A binder for this site had to cover a patch of oily side chains while accommodating the acidic residues beside it. Nonpolar surfaces favor burial, whereas carboxylates resist losing water unless they receive a charged or hydrogen-bonding partner. The target was an FHA domain-containing protein from Planctomycetia, possibly just one domain of it, and the binder was a 69-residue miniprotein. All structures and binding changes here were computed, not measured.

Target sequence: MTLVLYDMLLNLQYPIPAKDIVVYGKEGGKECDVCVGTNKYDPTRTIDDEEKIVMNFVLSAVSHQHFIIDRRGVNEAGEGMVVKDLSRNGTFVSLEGGEFVKVERVVDGNFDSVAGLPITLGSRIRLGSESDHRLEVMTDVAASGVIEAFVSVRELMQEPAEEPKAKKKEKKKGFFGLFGR

Starting binder: SKYEATFKEKDFNGLVFEFLIFTDIETGDALIAVRNKRRYMVLYKHDGKYFFIGFYEDLSEDEIQDFLN

Co-folded model of the target and the binder:
Amino acid sequence: MTLVLYDMLLNLQYPIPAKDIVVYGKEGGKECDVCVGTNKYDPTRTIDDEEKIVMNFVLSAVSHQHFIIDRRGVNEAGEGMVVKDLSRNGTFVSLEGGEFVKVERVVDGNFDSVAGLPITLGSRIRLGSESDHRLEVMTDVAASGVIEAFVSVRELMQEPAEEPKAKKKEKKKGFFGLFGR
Amino acid sequence: SKYEATFKEKDFNGLVFEFLIFTDIETGDALIAVRNKRRYMVLYKHDGKYFFIGFYEDLSEDEIQDFLN
Repeated sequence: MTLVLYDMLLNLQYPIPAKDIVVYGKEGGKECDVCVGTNKYDPTRTIDDEEKIVMNFVLSAVSHQHFIIDRRGVNEAGEGMVVKDLSRNGTFVSLEGGEFVKVERVVDGNFDSVAGLPITLGSRIRLGSESDHRLEVMTDVAASGVIEAFVSVRELMQEPAEEPKAKKKEKKKGFFGLFGR
Repeated sequence: SKYEATFKEKDFNGLVFEFLIFTDIETGDALIAVRNKRRYMVLYKHDGKYFFIGFYEDLSEDEIQDFLN
């Protein structure tokens, strides 16, 4: 049985590597061990352009180093994982069915500066204080089953109706140079 | 150039994102404004690539169209 983090908003799963300190965050400027908001850990999960756009929107509130899972106290049964915060917008933890409690922020990069909050199967991690972006500790089998079910339902559902309008406008050429992409 | 305006909603597990898209009908280039609540993310699509413009709050449709000028 392997535990993963299931992203309840983005319908993705992220590994929990067998490493003392695992840093989670969005891909980019600062290093993280596991990137949130990517399908690279589940290559069978395809993502369309609109999903990528939503992922980028959601990730704007996620820090490049947002939280850690401290596994130094993990026993042979895989128990003892603790969450500690690194983020700008906060990290919150709920035991299954409980209220979200704010995780104390690590001081000066010292992971022992705070006790953190424990997580187990069914625990949830919220990324930000007023965010709907939640991760749940699940087995890899359960997470994969949920992901596949949501992909199937979404393929059967119709999109909201488009409201096409035709307008004569000049193309904005200045935008091509703003971000160098 | 002539633009076609498209409005879409995308539901991501109960969280709704609204897309307002202005597409150049000759080139397929597009200005894309994505809204959740009061916050907008504005992008430009050119040759299949996306260019980030910025985050804004409480944009009107007219203000979004101003990015086309």

The starting binder laid its strands across a helical stretch of the target. Binder F12, F17, F19, V34, M41, L43 and F55 together covered target I53, V54, F57 and V58, while binder K8 and K10 formed salt bridges with target E50. Each step mutated the best design so far, called the parent.

## Step 1: K10G and D29F

The binder with K10G and D29F was predicted to underperform the parent by a wide margin. Binder K10 had paired with target E50, while D29 had no steady contact. Glycine cannot make that salt bridge and tends to destabilize strands, which may explain the loss, but the variant could not be placed reliably and neither mutation was tested alone.

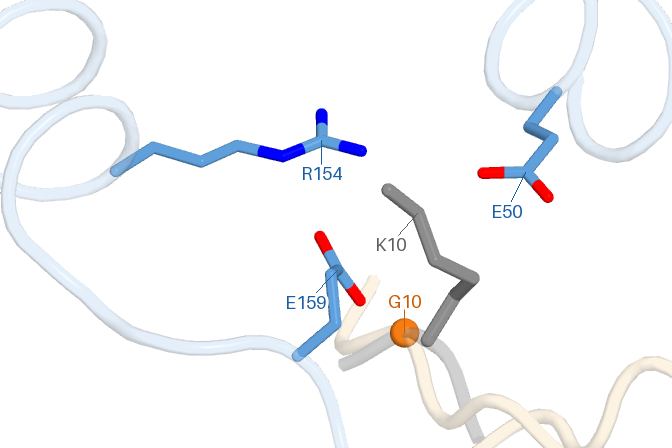
K10G is overlaid on the parent's pose near target E50, R154 and E159, with the old side chain gray, the new residue orange and target residues blue. Here and below, any dashes link polar atoms that lie close in one sampled model; the text goes by what most predictions agree on, which may be fewer bonds.

## Step 2: K2D, E9F and I64Y

For the K2D, E9F and I64Y variant, the computed result was a large loss of binding relative to the parent. None of these binder positions had steadily touched the target, and the new complex was uncertain, so the contacts offered no explanation.

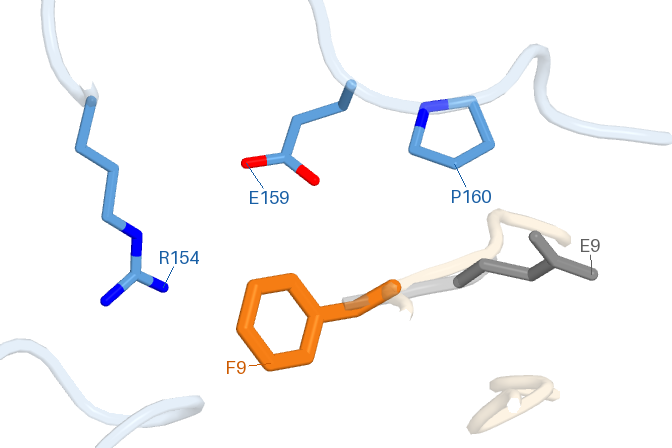
E9F is overlaid on the parent's pose near target R154, E159 and P160.

## Step 3: D24P, R39L and I64L

Modeling suggested that D24P, R39L and I64L loosened binding. Only binder R39 had engaged the target, lying against F57 and hydrogen-bonding to S60. Leucine cannot form that bond, and proline at position 24 could have disrupted a binder strand. Without a dependable pose, both remained inferences.

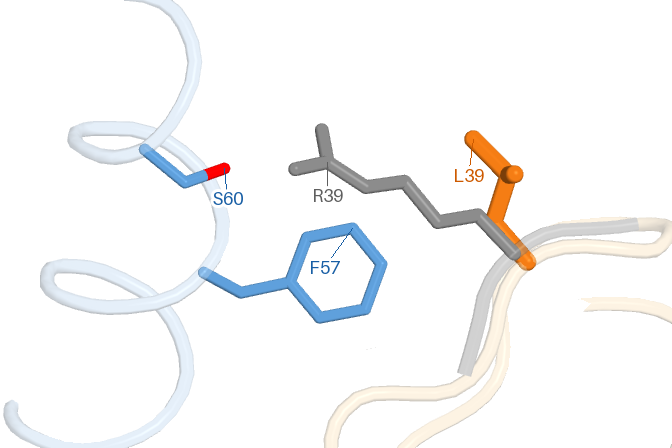
R39L is overlaid on the parent's pose beside target F57 and S60.

## Step 4: K10R and F67L

The binder with K10R and F67L was predicted to outbind the parent. Where lysine had paired with target E50, arginine bridged both D48 and E50, despite lying near the target's positive R154. Its broad guanidinium group plausibly suited the neighboring carboxylates.

Binder position 67 made no steady contact before or after, though an indirect contribution could not be excluded. Elsewhere, binder K8 settled against target E50, and binder E61 gained a hydrogen bond to the backbone of G174 in the target's C-terminal tail. This variant became the parent.

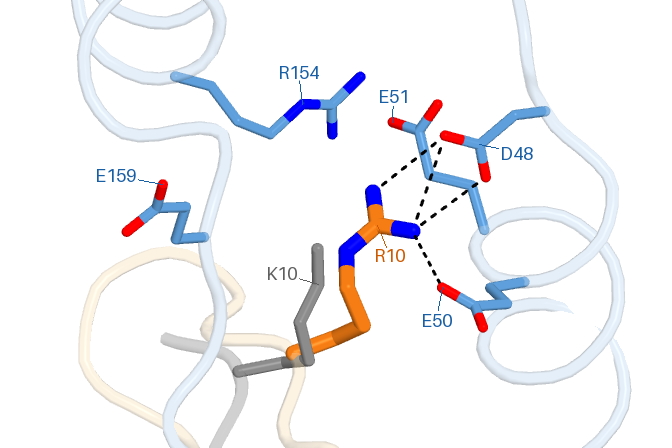
K10R is shown with target D48, E50, E51, R154 and E159.

## Step 5: F52Y and E61I

For F52Y with E61I, the prediction was a loss of binding relative to the parent. Binder position 52 had no steady contact in either form. Isoleucine at 61 gave up glutamate's contacts with target G174 and F176, and as the pose shifted, binder F7 and L20 left target F179. A reduced hold on the tail may have contributed.

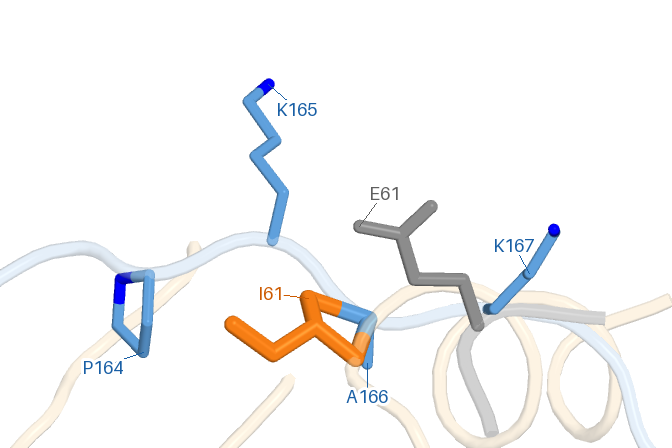
E61I is shown near target P164, K165, A166 and K167, with the parent overlaid on the new pose.

## Step 6: N13D and V16T

The modeled complex suggested that N13D and V16T greatly loosened binding. Binder N13 had hydrogen-bonded to the backbone of target M8 and touched F150; aspartate instead formed a salt bridge with target R154. Asparagine can donate a hydrogen bond and aspartate ordinarily cannot, so this may have been a poor trade. Binder position 16 stayed off the interface, although threonine could have affected the fold.

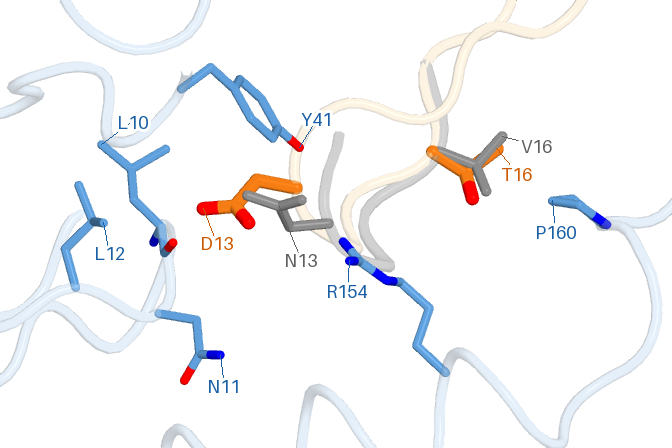
N13D and V16T are shown near target L10, N11, L12 and R154, with the parent overlaid on the new pose.

## Step 7: E9S, L59R and E61R

The binder with E9S, L59R and E61R was expected to bind less well than the parent. Binder E61 had contacted target G174 and F176, and L59 had grazed the latter. None of the new residues found a steady partner, and the shifted pose lost contacts with target F175 and F179. The added arginines may have been unwelcome near the lysine-rich tail.

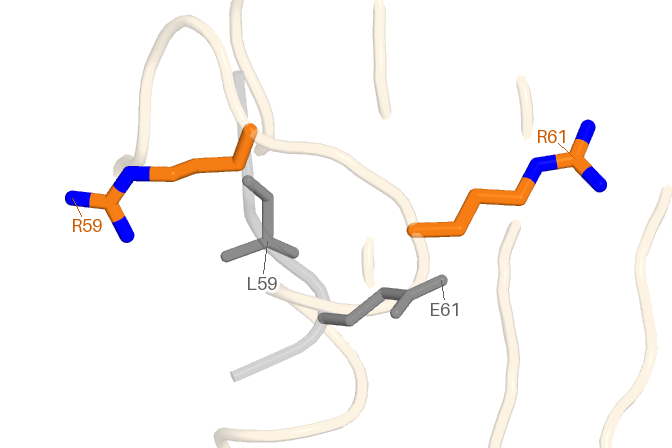
E61R and L59R are shown with the parent overlaid on the new pose and no target residue close enough to draw.

## Step 8: K37M and F55Y

For K37M with F55Y, computed binding fell far below the parent's. Binder K37 had formed a salt bridge with target D132, and binder F55 had rested against target F57 and S60. Methionine removed the charge, while tyrosine added a hydroxyl needing room and a partner. Either could have hurt, and no reliable pose emerged to separate them.

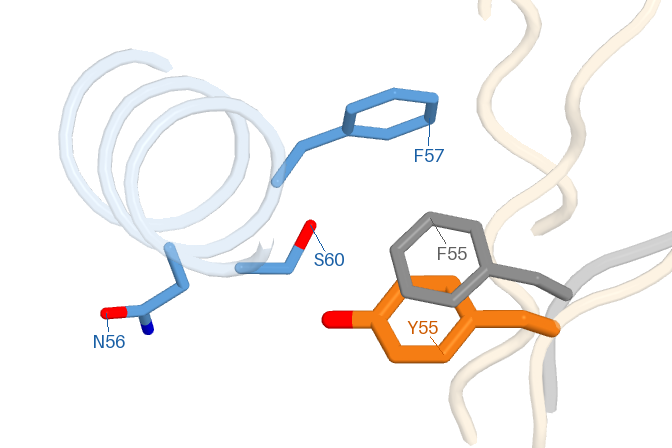
F55Y is shown with target N56, F57 and S60.

## Step 9: K2V and F12Y

Modeling suggested that K2V and F12Y sharply weakened binding. Binder K2 had only brushed target K169, whereas F12 had nestled against target E51 and V54. That made the tyrosine hydroxyl the likelier culprit, perhaps through crowding or the cost of burial, though the variant's placement was uncertain.

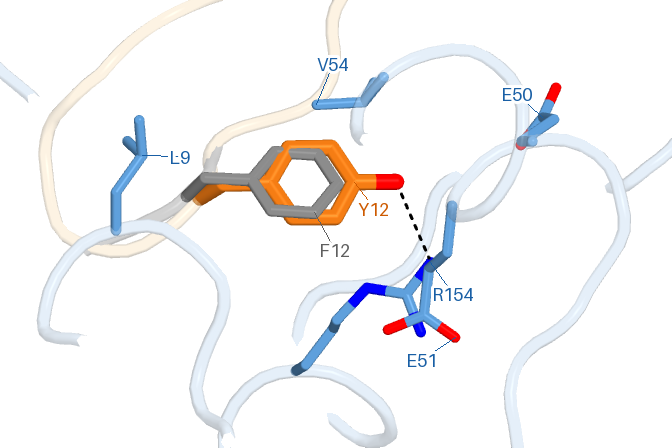
F12Y is shown with target L9, E50, E51, V54 and R154.

## Step 10: F7M, F12Y and F22W

The binder with F7M, F12Y and F22W was predicted to fall far short of the parent. Binder F7 had contacted target E162 and F179, and binder F22 had met target F175; their replacements could not be located with confidence. A second loss involving F12Y strengthened the suspicion that a hydroxyl fitted poorly beside target E51 and V54, without isolating it.

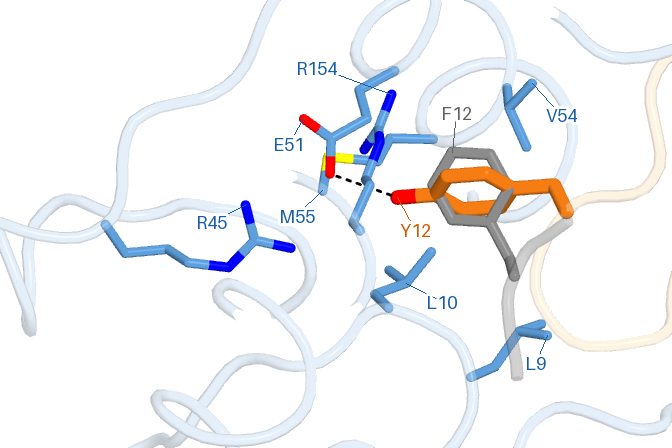
F12Y is shown among target L9, L10, E51, V54 and M55.

## Step 11: F22E and M41F

For F22E with M41F, the computed result was a large loss of binding. Binder M41 had fitted against target I53, N56 and F57, where a rigid ring might not follow the contours as flexible methionine did. F22E also put a charge where the binder had touched target F175. No trustworthy pose was available to test either explanation.

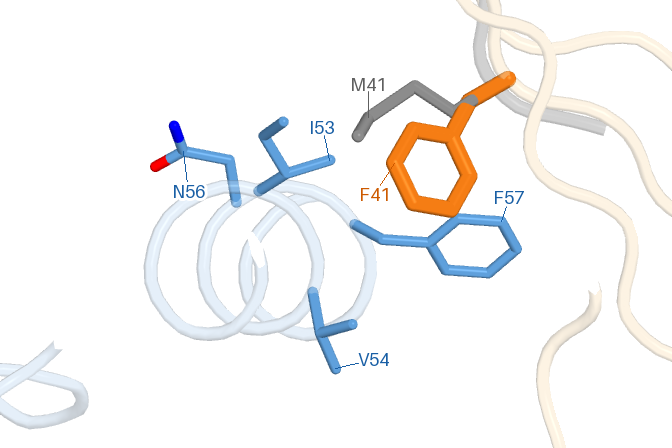
M41F is overlaid on the parent's pose beside target I53, V54, N56 and F57.

## Step 12: N13D and Q65L

Modeling suggested that N13D and Q65L loosened binding severely. Binder Q65 had only skimmed the target's tail, and the variant had no well-defined placement. N13D had now fared badly with different companions, consistent with a need for asparagine's hydrogen bond to the backbone of target M8.

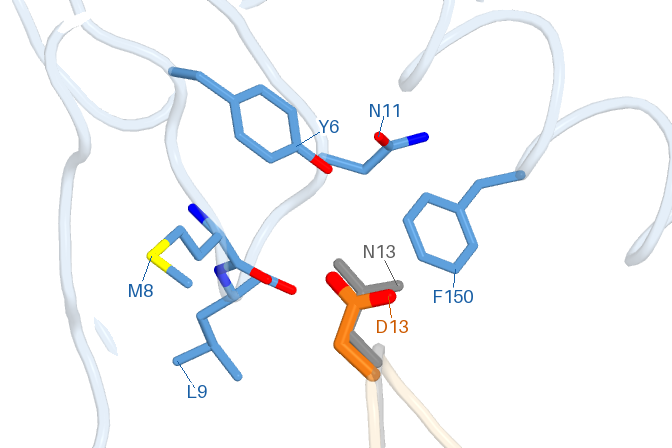
N13D is overlaid on the parent's pose near target M8, L9, N11 and F150.

## Step 13: Y3D, L20M and S60M

The binder with Y3D, L20M and S60M was predicted to underperform the parent greatly. Binder Y3 had shared a backbone hydrogen bond with target K169, but aspartate only grazed K168 and K169. The methionines lost their predecessors' contacts with target F176, L178 and F179, and the pose shifted. Aspartate's poor fit in strands may have outweighed any attraction to the lysines.

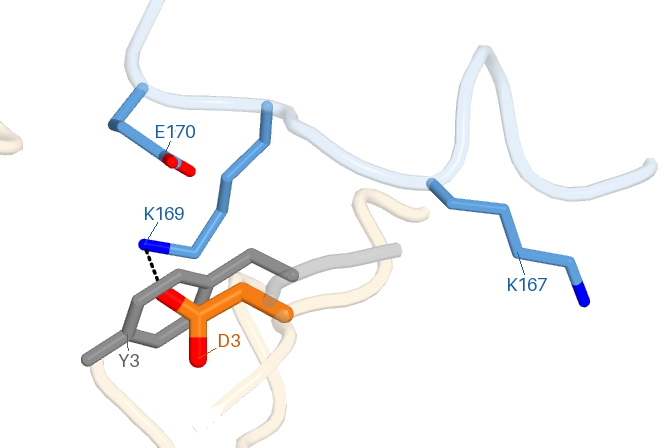
Y3D is shown with target K167, K169 and E170.

## Step 14: F12L and L43E

For F12L with L43E, the prediction was a steep loss of binding. Leucine at binder position 12 kept target V54 but lost E51. Binder L43 had lain against target I53, whereas glutamate made only glancing contact with I53 and N56. In the shifted pose, binder Y50 also lost its hydrogen bond to target D49. A carboxylate probably suited this oily, acid-bordered surface poorly, though the smaller residue at 12 could have shared the blame.

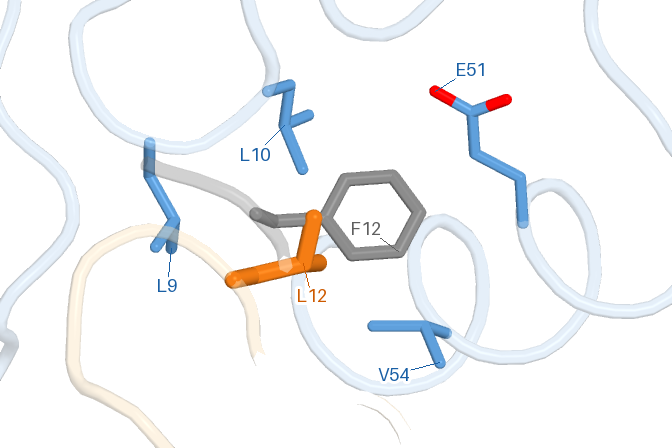
F12L is shown with target L9, L10, E51 and V54.

## Step 15: F17Y, L59V and L68P

The modeled complex suggested that F17Y, L59V and L68P weakened binding. Tyrosine at binder position 17 retained target V54 and F57 but lost V58, and the other mutated positions lost faint tail contacts. The pose moved, separating binder R39 from target F57. Both a hydroxyl in the nonpolar patch and a proline in the binder's helix were plausible causes.

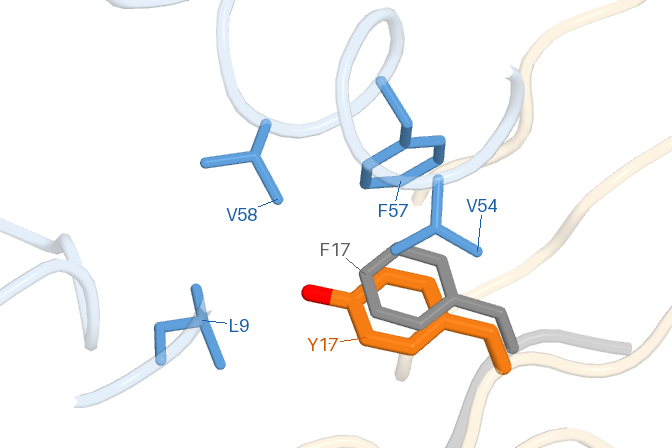
F17Y is shown with target L9, V54, F57 and V58.

## Step 16: L15V, L20F and E61I

The binder with L15V, L20F and E61I was predicted to outbind the parent. Valine at binder position 15 preserved contacts with target L9 and D132, and a shift in pose brought binder F12 against L9 too. Binder position 20 lost target L178 and F179, and position 61 lost G174 and F176.

The smaller valine may have let the sheet settle better around target L9, but no mutation was isolated. E61I had also appeared in the loss at step 5, so giving up tail contacts could not alone account for the earlier setbacks. This variant became the parent.

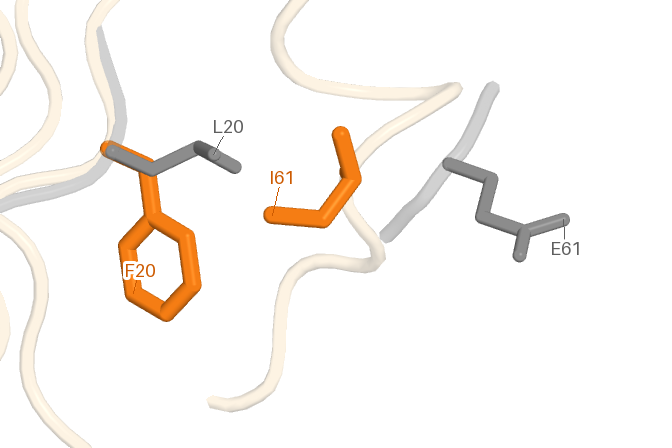
E61I and L20F are shown with the previous parent overlaid on the new pose and no target residue close enough to draw.

## Step 17: V15A and V34L

For V15A with V34L, computed binding dropped far below the new parent's. Alanine at binder position 15 kept target D132 but lost L9. Leucine at 34 reached target I53 and V54 as well as F57, yet the pose shifted and binder R10 no longer lay against target E50. Alanine may have been too small or leucine too bulky; added contacts did not guarantee a better fit.

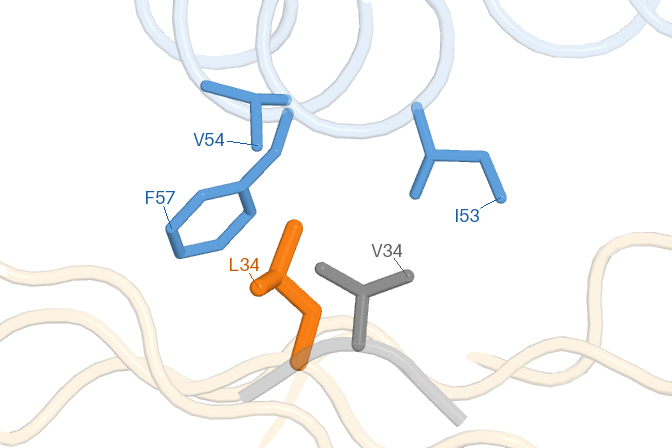
V34L is shown with target I53, V54 and F57.

## Step 18: R10N and V34A

Modeling suggested that R10N and V34A greatly loosened binding. Neutral asparagine could not reproduce binder R10's salt bridges with target D48 and E50, and alanine offered less surface to target F57 than valine had. These were chemical inferences, since the variant could not be positioned reliably.

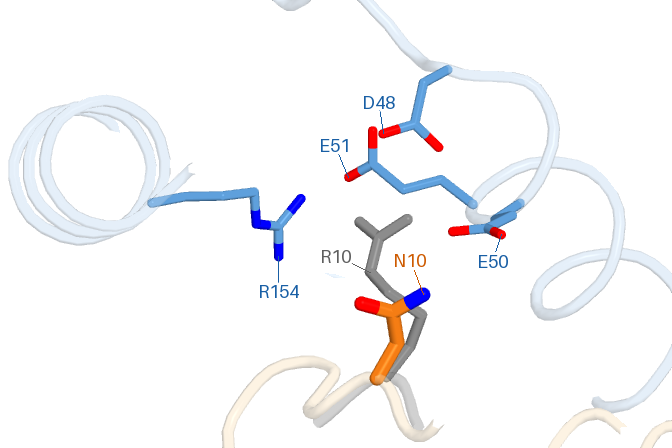
R10N is overlaid on the parent's pose near target D48, E50, E51 and R154.

## The final design

The best design came from step 16 and carried K10R, L15V, L20F, E61I and F67L. It was predicted to bind far better than the starting binder, with a confidently modeled interface.

Final binder: SKYEATFKERDFNGVVFEFFIFTDIETGDALIAVRNKRRYMVLYKHDGKYFFIGFYEDLSIDEIQDLLN

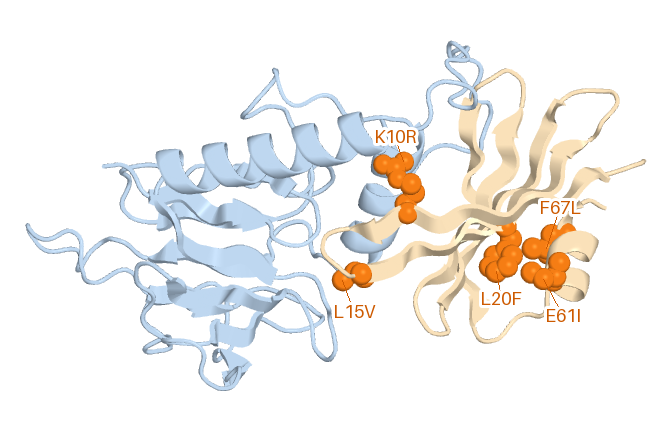
The final complex is shown with the target pale blue, the binder pale orange and side chains that differ from the start as orange spheres.

## What the predictions favored

The predictions favored a nonpolar sheet face over target I53, V54, F57 and V58. On the binder, that meant phenylalanines at 12, 17, 19 and 55, compact valine at 34, flexible methionine at 41 and leucine at 43, with valine or leucine at 15 to reach target L9. Around that face, they favored arginine at 10 for target D48 and E50, and asparagine at 13 for the backbone of target M8. Binder K8, K37 and R39 supplied polar partners for target E50, D132 and S60, respectively. Individual tail contacts appeared more negotiable.

Because mutations always came in groups, and some positions, including binder 8 and 19, were never varied, these preferences remained inferences. Taken together, the predictions argued against removing the binder's positive charge at 10, placing acids at 13 or 43, adding hydroxyls to the central phenylalanines, or resizing the side chains at 34 and 41.